Tuning a minibinder against a bacterial BolA family protein

A histidine sits among leucines and a phenylalanine on a helix of the target, a bacterial BolA family transcriptional regulator. This helix and a nearby lysine-bearing strand form the site for a 94-residue minibinder. All structures and binding outcomes here come from computation, not measurement.

Target sequence: MAVSLQFVKECIEKSLPGSQVSVRDLVGDGDHLEALVVSEAFEGKGLLEQHKMVFNALGETMKADLHALKLKTYSPSQWEKTKQS

Starting binder sequence: QNYVKFTEEEEDRLLSKVDKVLRKYKVDPDDVSFVMLDPKTIHVEIAERVARLVANDFINIARDLKYSLEIGIAPQYEGGGTWIAFRFRKPANQ

Here is the predicted structure of the unmutated complex.
């Protein structure tokens, strides 16, 4: 089963407006994806709460079409810290 | 074993407790991946070296909340290190 990278990106952007979203295919098979998400909605939230928000944005499509979606999430404050290293 | 879906409140409580453990050991976000493919399972993958630090705390969380915890080796792709899967499930009828 393959899922469009653009579809995943658009679903996240729709649910978390103004977010920076990048999706890549880890192995080239369309079933093992990674999403990088930077969103103001993540400020003050724990890492796994941030991840849950992204999975909620994908809703029922995750049940049917993905074997795995790995997540990297950052608030804007966290993202700025990665640039300063 | 019969498992049931977590309520939203149950998910939030579990994830909050897991997040506190990750902060306790200052776990790098790059060493954590959250995978939720099944609404009855909260699935977290942790890089092996970090998993060794957090495993007892995760076991204690599962025991305290009366959840099942399965620990296994996660599939790896493209030369990554070993990752450990922690799968929390809520048994029917406690």
């Amino acid at each position: 089963m393959a899922v469009s990278l653009q579809f995943v990106k658009e679903c996240i952007e729709k649910s978390l407006p103004g977010s920076q979203v990048s999706v890549r295919d880890l192995v080239g098979d369309g079933d093992h994806l990674e999403a990088l998400v930077v969103s103001e909605a993540f400020e003050g939230k724990g890492l796994l709460e941030q991840h849950k928000m992204v999975f909620n944005a994908l809703g029922e499509t995750m049940k049917a079409d993905l074997h795995a979606l790995k997540l990297k999430t950052y608030s804007p404050s966290q993202w700025e810290k990665t640039k300063q290293s | 074993q019969n498992y049931v879906k977590f309520t939203e409140e149950e998910e939030d409580r579990l994830l909050s407790k897991v997040d506190k453990v990750l902060r306790k050991y200052k776990v790098d976000p790059d060493d954590v991946s959250f995978v939720m493919l099944d609404p009855k399972t909260i699935h977290v993958e942790i890089a092996e070296r970090v998993a060794r630090l957090v495993a007892n705390d995760f076991i204690n969380i599962a025991r305290d909340l009366k959840y099942s915890l399965e620990i296994g080796i996660a599939p790896q792709y493209e030369g990554g290190g070993t990752w450990i899967a922690f799968r929390f499930r809520k048994p029917a009828n406690q």

The binder's first helix lies against target Leu47, Leu48 and Lys52, while its first strand meets target His51, Phe55 and Lys70. Each variant is built on and compared with the template, the best design so far.

For the F34Q variant, the predicted binding affinity improves greatly. In the binder's first strand, Phe34 simply rests against target His51. Gln34 hydrogen bonds to that histidine, packs against it and target Phe55, and pairs its backbone with target Leu71. The amide probably satisfies the polar ring while letting the strands settle together. Binder Leu22, Val44 and Trp83 also gain contacts, and this variant becomes the template.

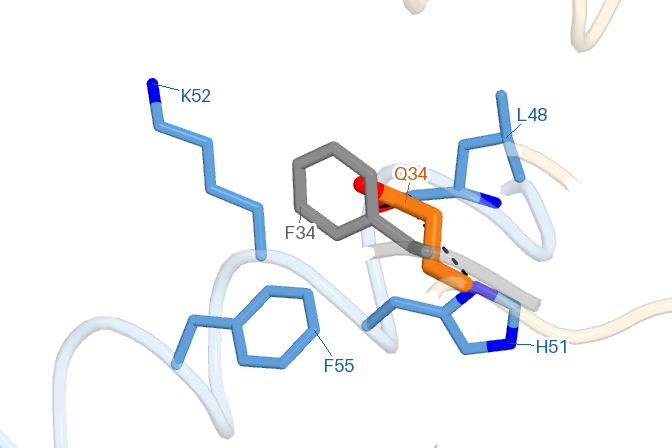
F34Q, with the old side chain in gray, the new one in orange, and target Leu48, His51, Lys52 and Phe55 in blue. In every panel, a dashed line is a polar contact in that particular model; the text counts only contacts that most of the models share.

The V44Y variant is likely to bind far less avidly than the template. Either side chain reaches target Leu48 from the second strand, but with tyrosine, binder Glu8 and Glu11 lose target Lys52, and binder Asp19 loses a hydrogen bond to the Leu48 backbone. The bulky ring may displace the binder's first helix.

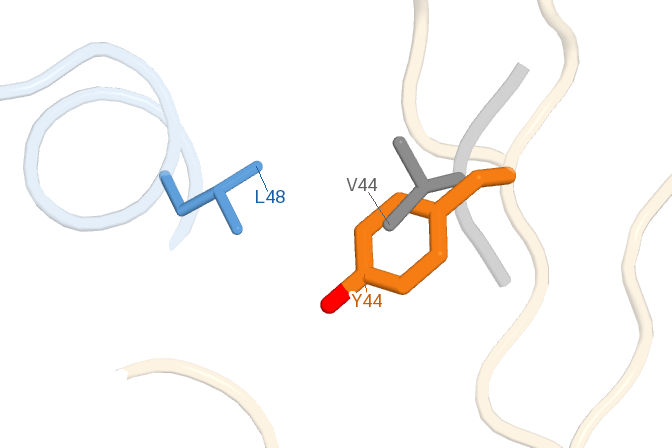
V44Y beside target Leu48.

As modelled, P29N is a loss for binding. Binder Pro29, in a loop, nestles against target Leu47, Tyr74 and Gln78. Asparagine adds hydrogen bonds to target Gln78 and the Thr73 backbone, but binder Leu22 comes away from target Leu47 and Leu48. The new bonds may be worth less than the loop shape that proline imposes.

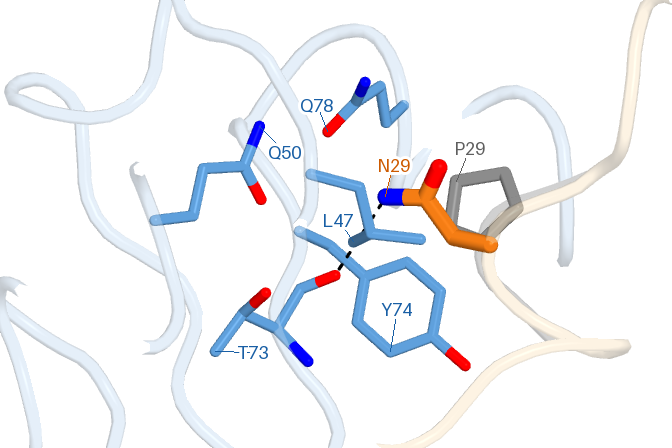
P29N with target Leu47, Thr73, Tyr74 and Gln78.

If V35W/Y77M were made, binding would probably be compromised. Binder Val35 touches target Lys70, whereas tryptophan also spreads over target Leu26, His32, Ala68 and Leu69. In a binder loop, Met77 keeps the tyrosine's contacts and adds target His32. However, binder Glu45 loses its salt bridge to Lys70, and binder Ser33 its hydrogen bond to target Leu71. These losses may outweigh the added packing, though neither mutation is tested alone.

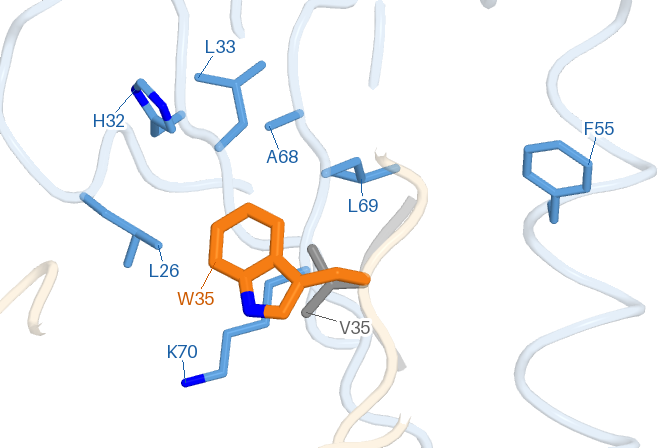
V35W with target Leu26, His32, Ala68, Leu69 and Lys70.

After S33E, the computed affinity is lower. Ser33, in the binder's first strand, hydrogen bonds to the backbone of target Leu71. Glutamate trades that bond for a salt bridge with target Lys70 and lands near target Glu34. Repulsion and the missing bond plausibly cost more than the ion pair returns.

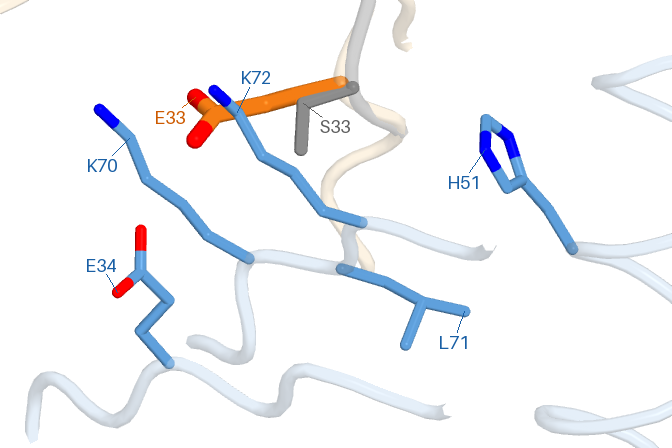
S33E with target Glu34, Lys70, Leu71 and Lys72.

Following V44L/Q76E, the complex is predicted to be about equally stable. Leucine keeps the valine's contact with target Leu48, and binder loop position 76 has no lasting contact as either residue. Binder Glu78 gains a salt bridge to target Arg24 and binder Trp83 leaves target Lys72, with little net effect. Neither mutation is kept.

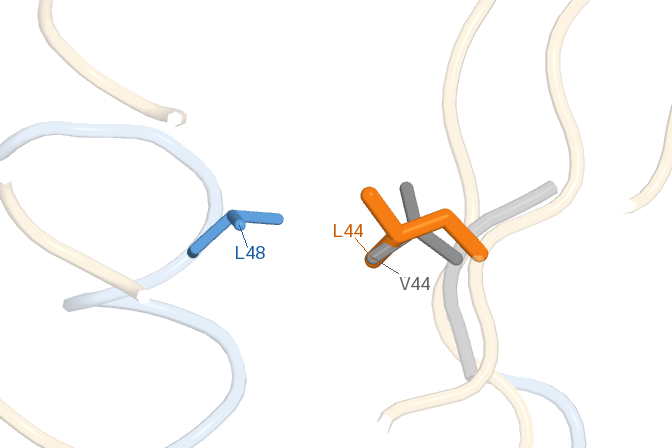
V44L beside target Leu48.

For the V35Y/V44L variant, the predicted affinity declines sharply. Binder Leu44 again meets target Leu48, while Tyr35 adds target Ala68 to the valine's contact with Lys70. As with tryptophan here, the salt bridge from binder Glu45 to Lys70 disappears. The previous variant tolerates V44L, so suspicion falls on the tyrosine, although its effect is not isolated.

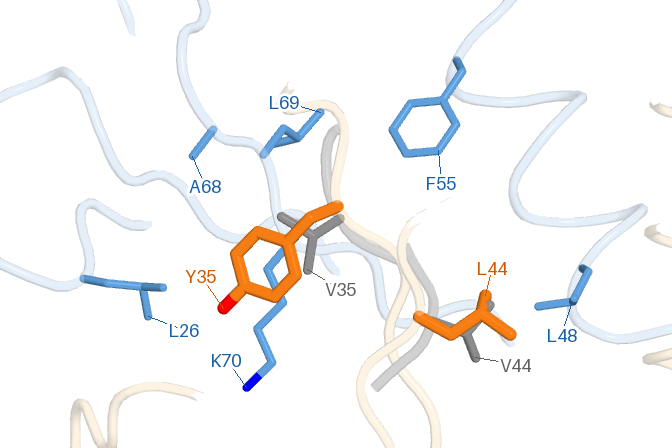
V35Y/V44L with target Leu48, Ala68 and Lys70.

The L15I/L37D variant is expected to bind more avidly than the template. In the binder's first helix, isoleucine covers target Leu48 and Lys52 as leucine does, and loop residue 37 touches target Ala68 before and after. Binder Leu22 loses contact with Leu48. These contacts do not explain the gain, and neither mutation can be credited alone. Both join F34Q in the template.

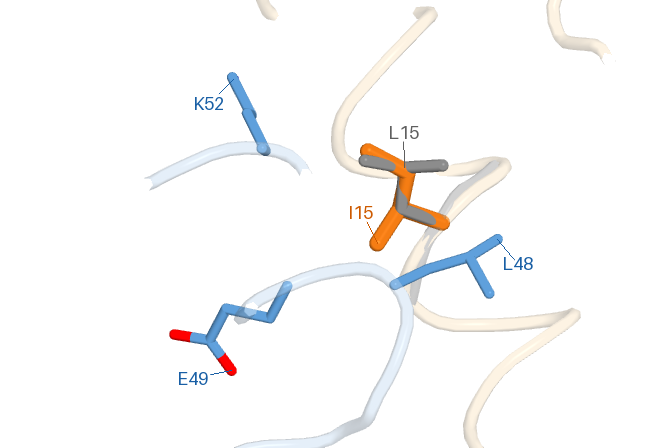
L15I with target Leu48, Glu49 and Lys52.

By prediction, D28S is a non-event for binding. In this binder loop, aspartate only grazes target Thr82, and serine only grazes target Leu47. So peripheral a position probably has little to contribute, and the template stands.

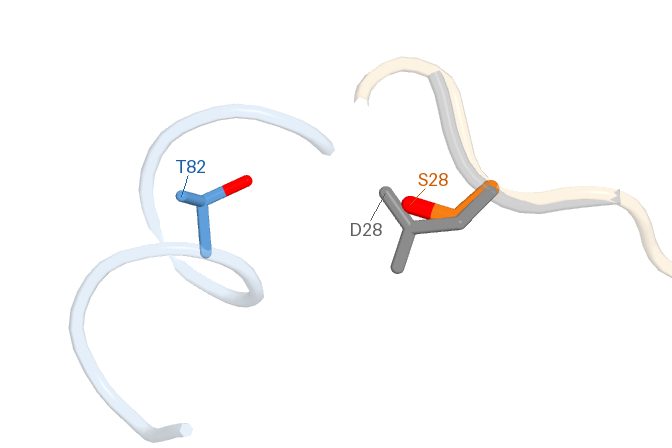
D28S near target Thr82.

If L22V/V35F were made, binding would be expected to suffer. Shortening Leu22 in the binder's first helix nearly removes its contact with target Leu47, while binder Phe35 reaches beyond target Lys70 to Ala68 and Leu69. Either mutation could be responsible, but once again a ring at position 35 brings wider contact in a poorer variant.

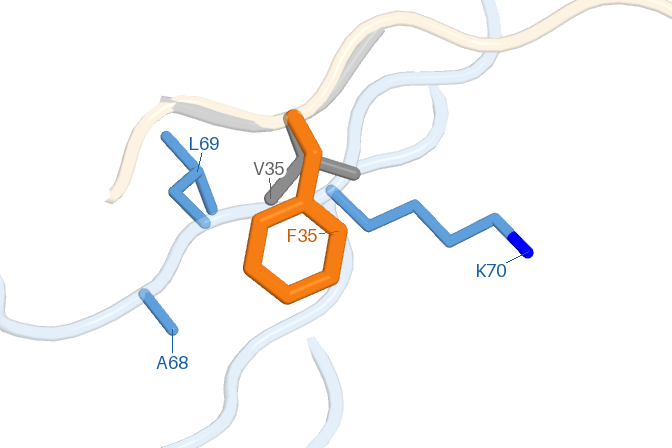
V35F with target Ala68, Leu69 and Lys70.

After V18W/Y77S, the modelled affinity is lower. Position 18 of the binder's first helix still meets target Leu48, but serine gives up the tyrosine's packing against target Leu26 and Val27. The hydrogen bond from binder Gln34 to target His51 also goes. Crowding by tryptophan, lost loop packing, or both may be the cause.

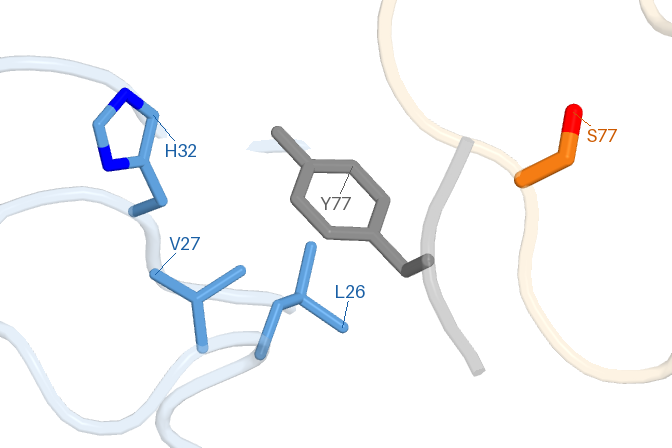
Y77S with target Leu26, Val27 and His32.

Following V18L, the modelled complex is about as stable as before. Leucine preserves the contact with target Leu48, while binder Leu22 shifts from target Leu47 to Leu48. The helix seems able to absorb a modestly larger aliphatic side chain. The template is unchanged.

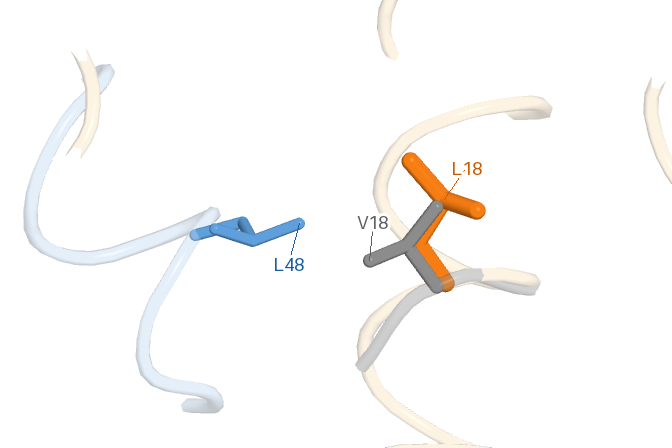
V18L beside target Leu48.

For the P29L variant, the computed affinity declines steeply. Leucine touches the same target residues as proline, Leu47, Tyr74 and Gln78, yet binder Leu22 loses its packing against Leu47, and binder Asp30 against Tyr74. Since both polar and hydrophobic replacements fare worse, proline's constrained backbone is probably what matters.

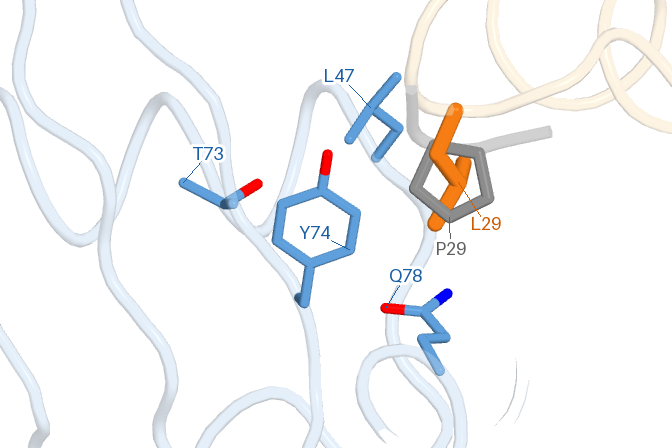
P29L with target Leu47, Tyr74 and Gln78.

The D30S variant is predicted to bind about as well as the template. Serine loses some packing against target Tyr74 but keeps the hydrogen bond to it, along with the bond from the binder's loop backbone to target Lys72. The negative charge therefore appears dispensable. The template retains aspartate.

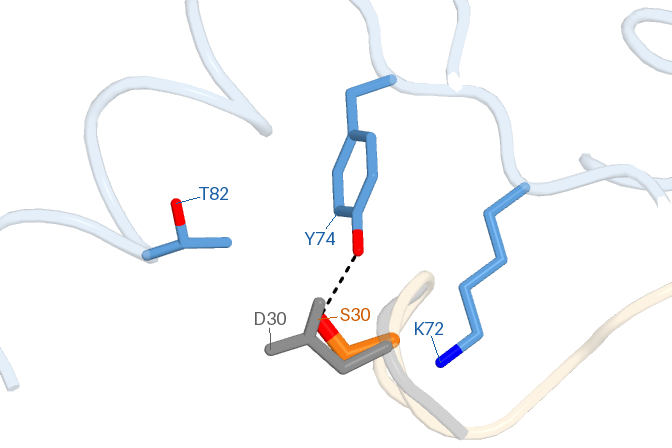
D30S with target Lys72, Tyr74 and Thr82.

As modelled, D30P/Q34F is a heavy loss for binding. Proline, which has neither a backbone NH nor a polar side chain, forfeits the aspartate's hydrogen bonds to target Lys72 and Tyr74. Phenylalanine keeps the backbone pairing with target Leu71 and lies against target Leu47, Leu48 and His51, but lacks glutamine's hydrogen bond to the histidine. The result agrees with the earlier comparison at position 34, though both mutations may contribute.

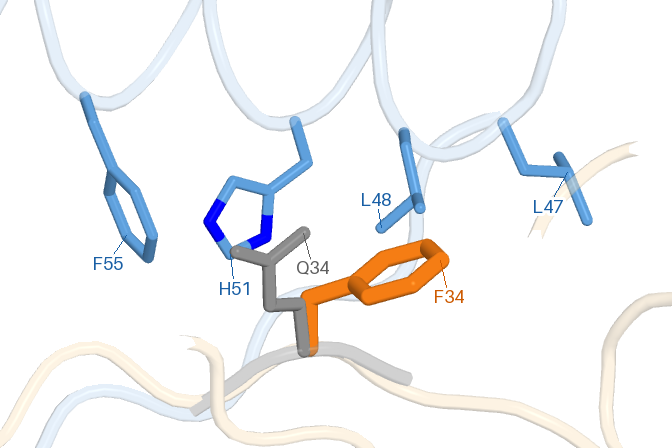
Q34F with target Leu47, Leu48, His51 and Phe55.

If D12N were made, predicted binding would be essentially untouched. The salt bridge from Asp12 of the binder's first helix to target Lys52 becomes a hydrogen bond, and binder Ile15 gains contact with target Glu49. A neutral polar partner seems enough for this lysine, but the mutation is not carried forward.

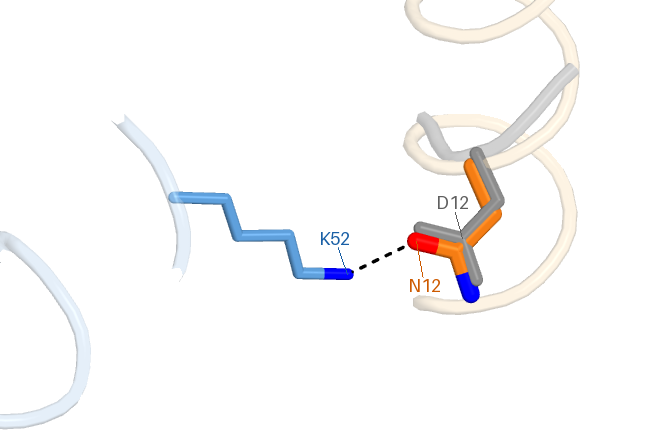
D12N beside target Lys52.

After Y77W, the expected affinity is about the same. Tyrosine in this binder loop covers target Leu26 and Val27, whereas tryptophan covers Val27 and His32. One aromatic patch apparently substitutes for another, and the template keeps tyrosine.

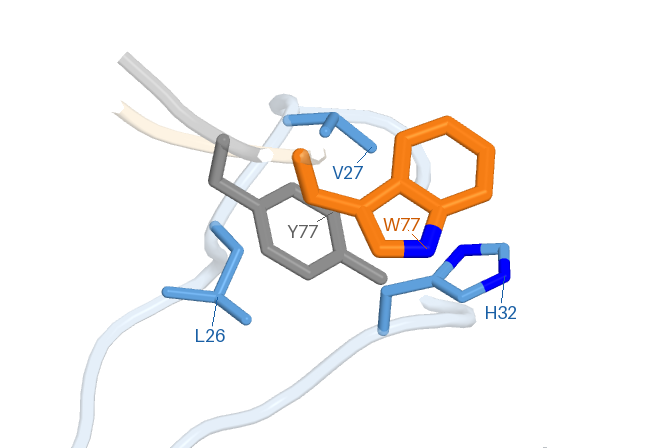
Y77W with target Leu26, Val27 and His32.

Following V32K/S33R, the complex is predicted to be far less stable. In the binder's first strand, lysine keeps the valine's contact with target Leu47 and adds a hydrogen bond to target His51. Arginine loses the serine's bond to target Leu71 and puts positive charge beside target Lys70, while binder Asp30 loses its backbone bond to target Lys72. Repulsion and disturbed strand pairing are plausible causes, but the two mutations cannot be separated.

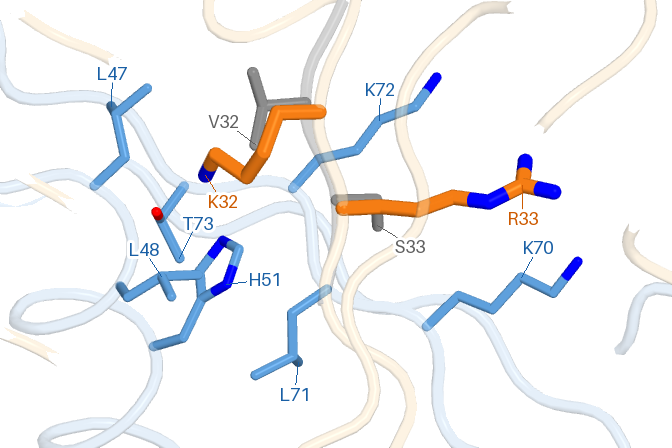
V32K/S33R with target Leu47, His51, Lys70, Leu71 and Lys72.

The best design overall is L15I/F34Q/L37D, which is predicted to bind far better than the start and has a confidently modelled interface.

Final binder sequence: QNYVKFTEEEEDRLISKVDKVLRKYKVDPDDVSQVMDDPKTIHVEIAERVARLVANDFINIARDLKYSLEIGIAPQYEGGGTWIAFRFRKPANQ

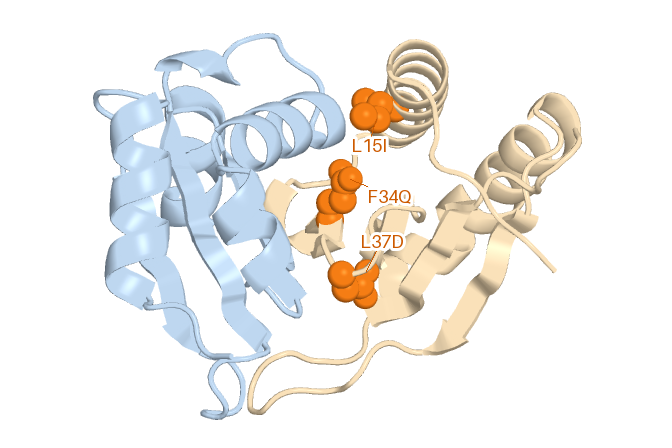
The final complex, with the target in pale blue, the binder in pale orange, and the side chains changed by L15I/F34Q/L37D as orange spheres.

The predictions favor a binder whose first strand pairs with the backbone of target Leu69 and Leu71 and offers glutamine at position 34 to target His51. Around that glutamine, they favor proline at binder position 29, a hydrogen-bonding residue at 30, serine at 33, and compact valines at 32 and 35, with binder Glu45 facing target Lys70. Target Leu47 and Leu48 suit aliphatic side chains at binder positions 15, 18, 22 and 44, with Ile15 and Asp37 supported only as a pair. Binder position 12 accepts aspartate or asparagine, and 77 accepts tyrosine or tryptophan.

The predictions disfavor replacing binder Pro29, or placing tyrosine at 44 or glutamate at 33. On the weaker evidence of combined mutations, they also disfavor aromatic rings at 18 and 35, proline at 30, and positive charges at 32 and 33. Extra contacts seem to help little against this target when they disturb the hydrogen bonds along its strand or the packing around its leucines.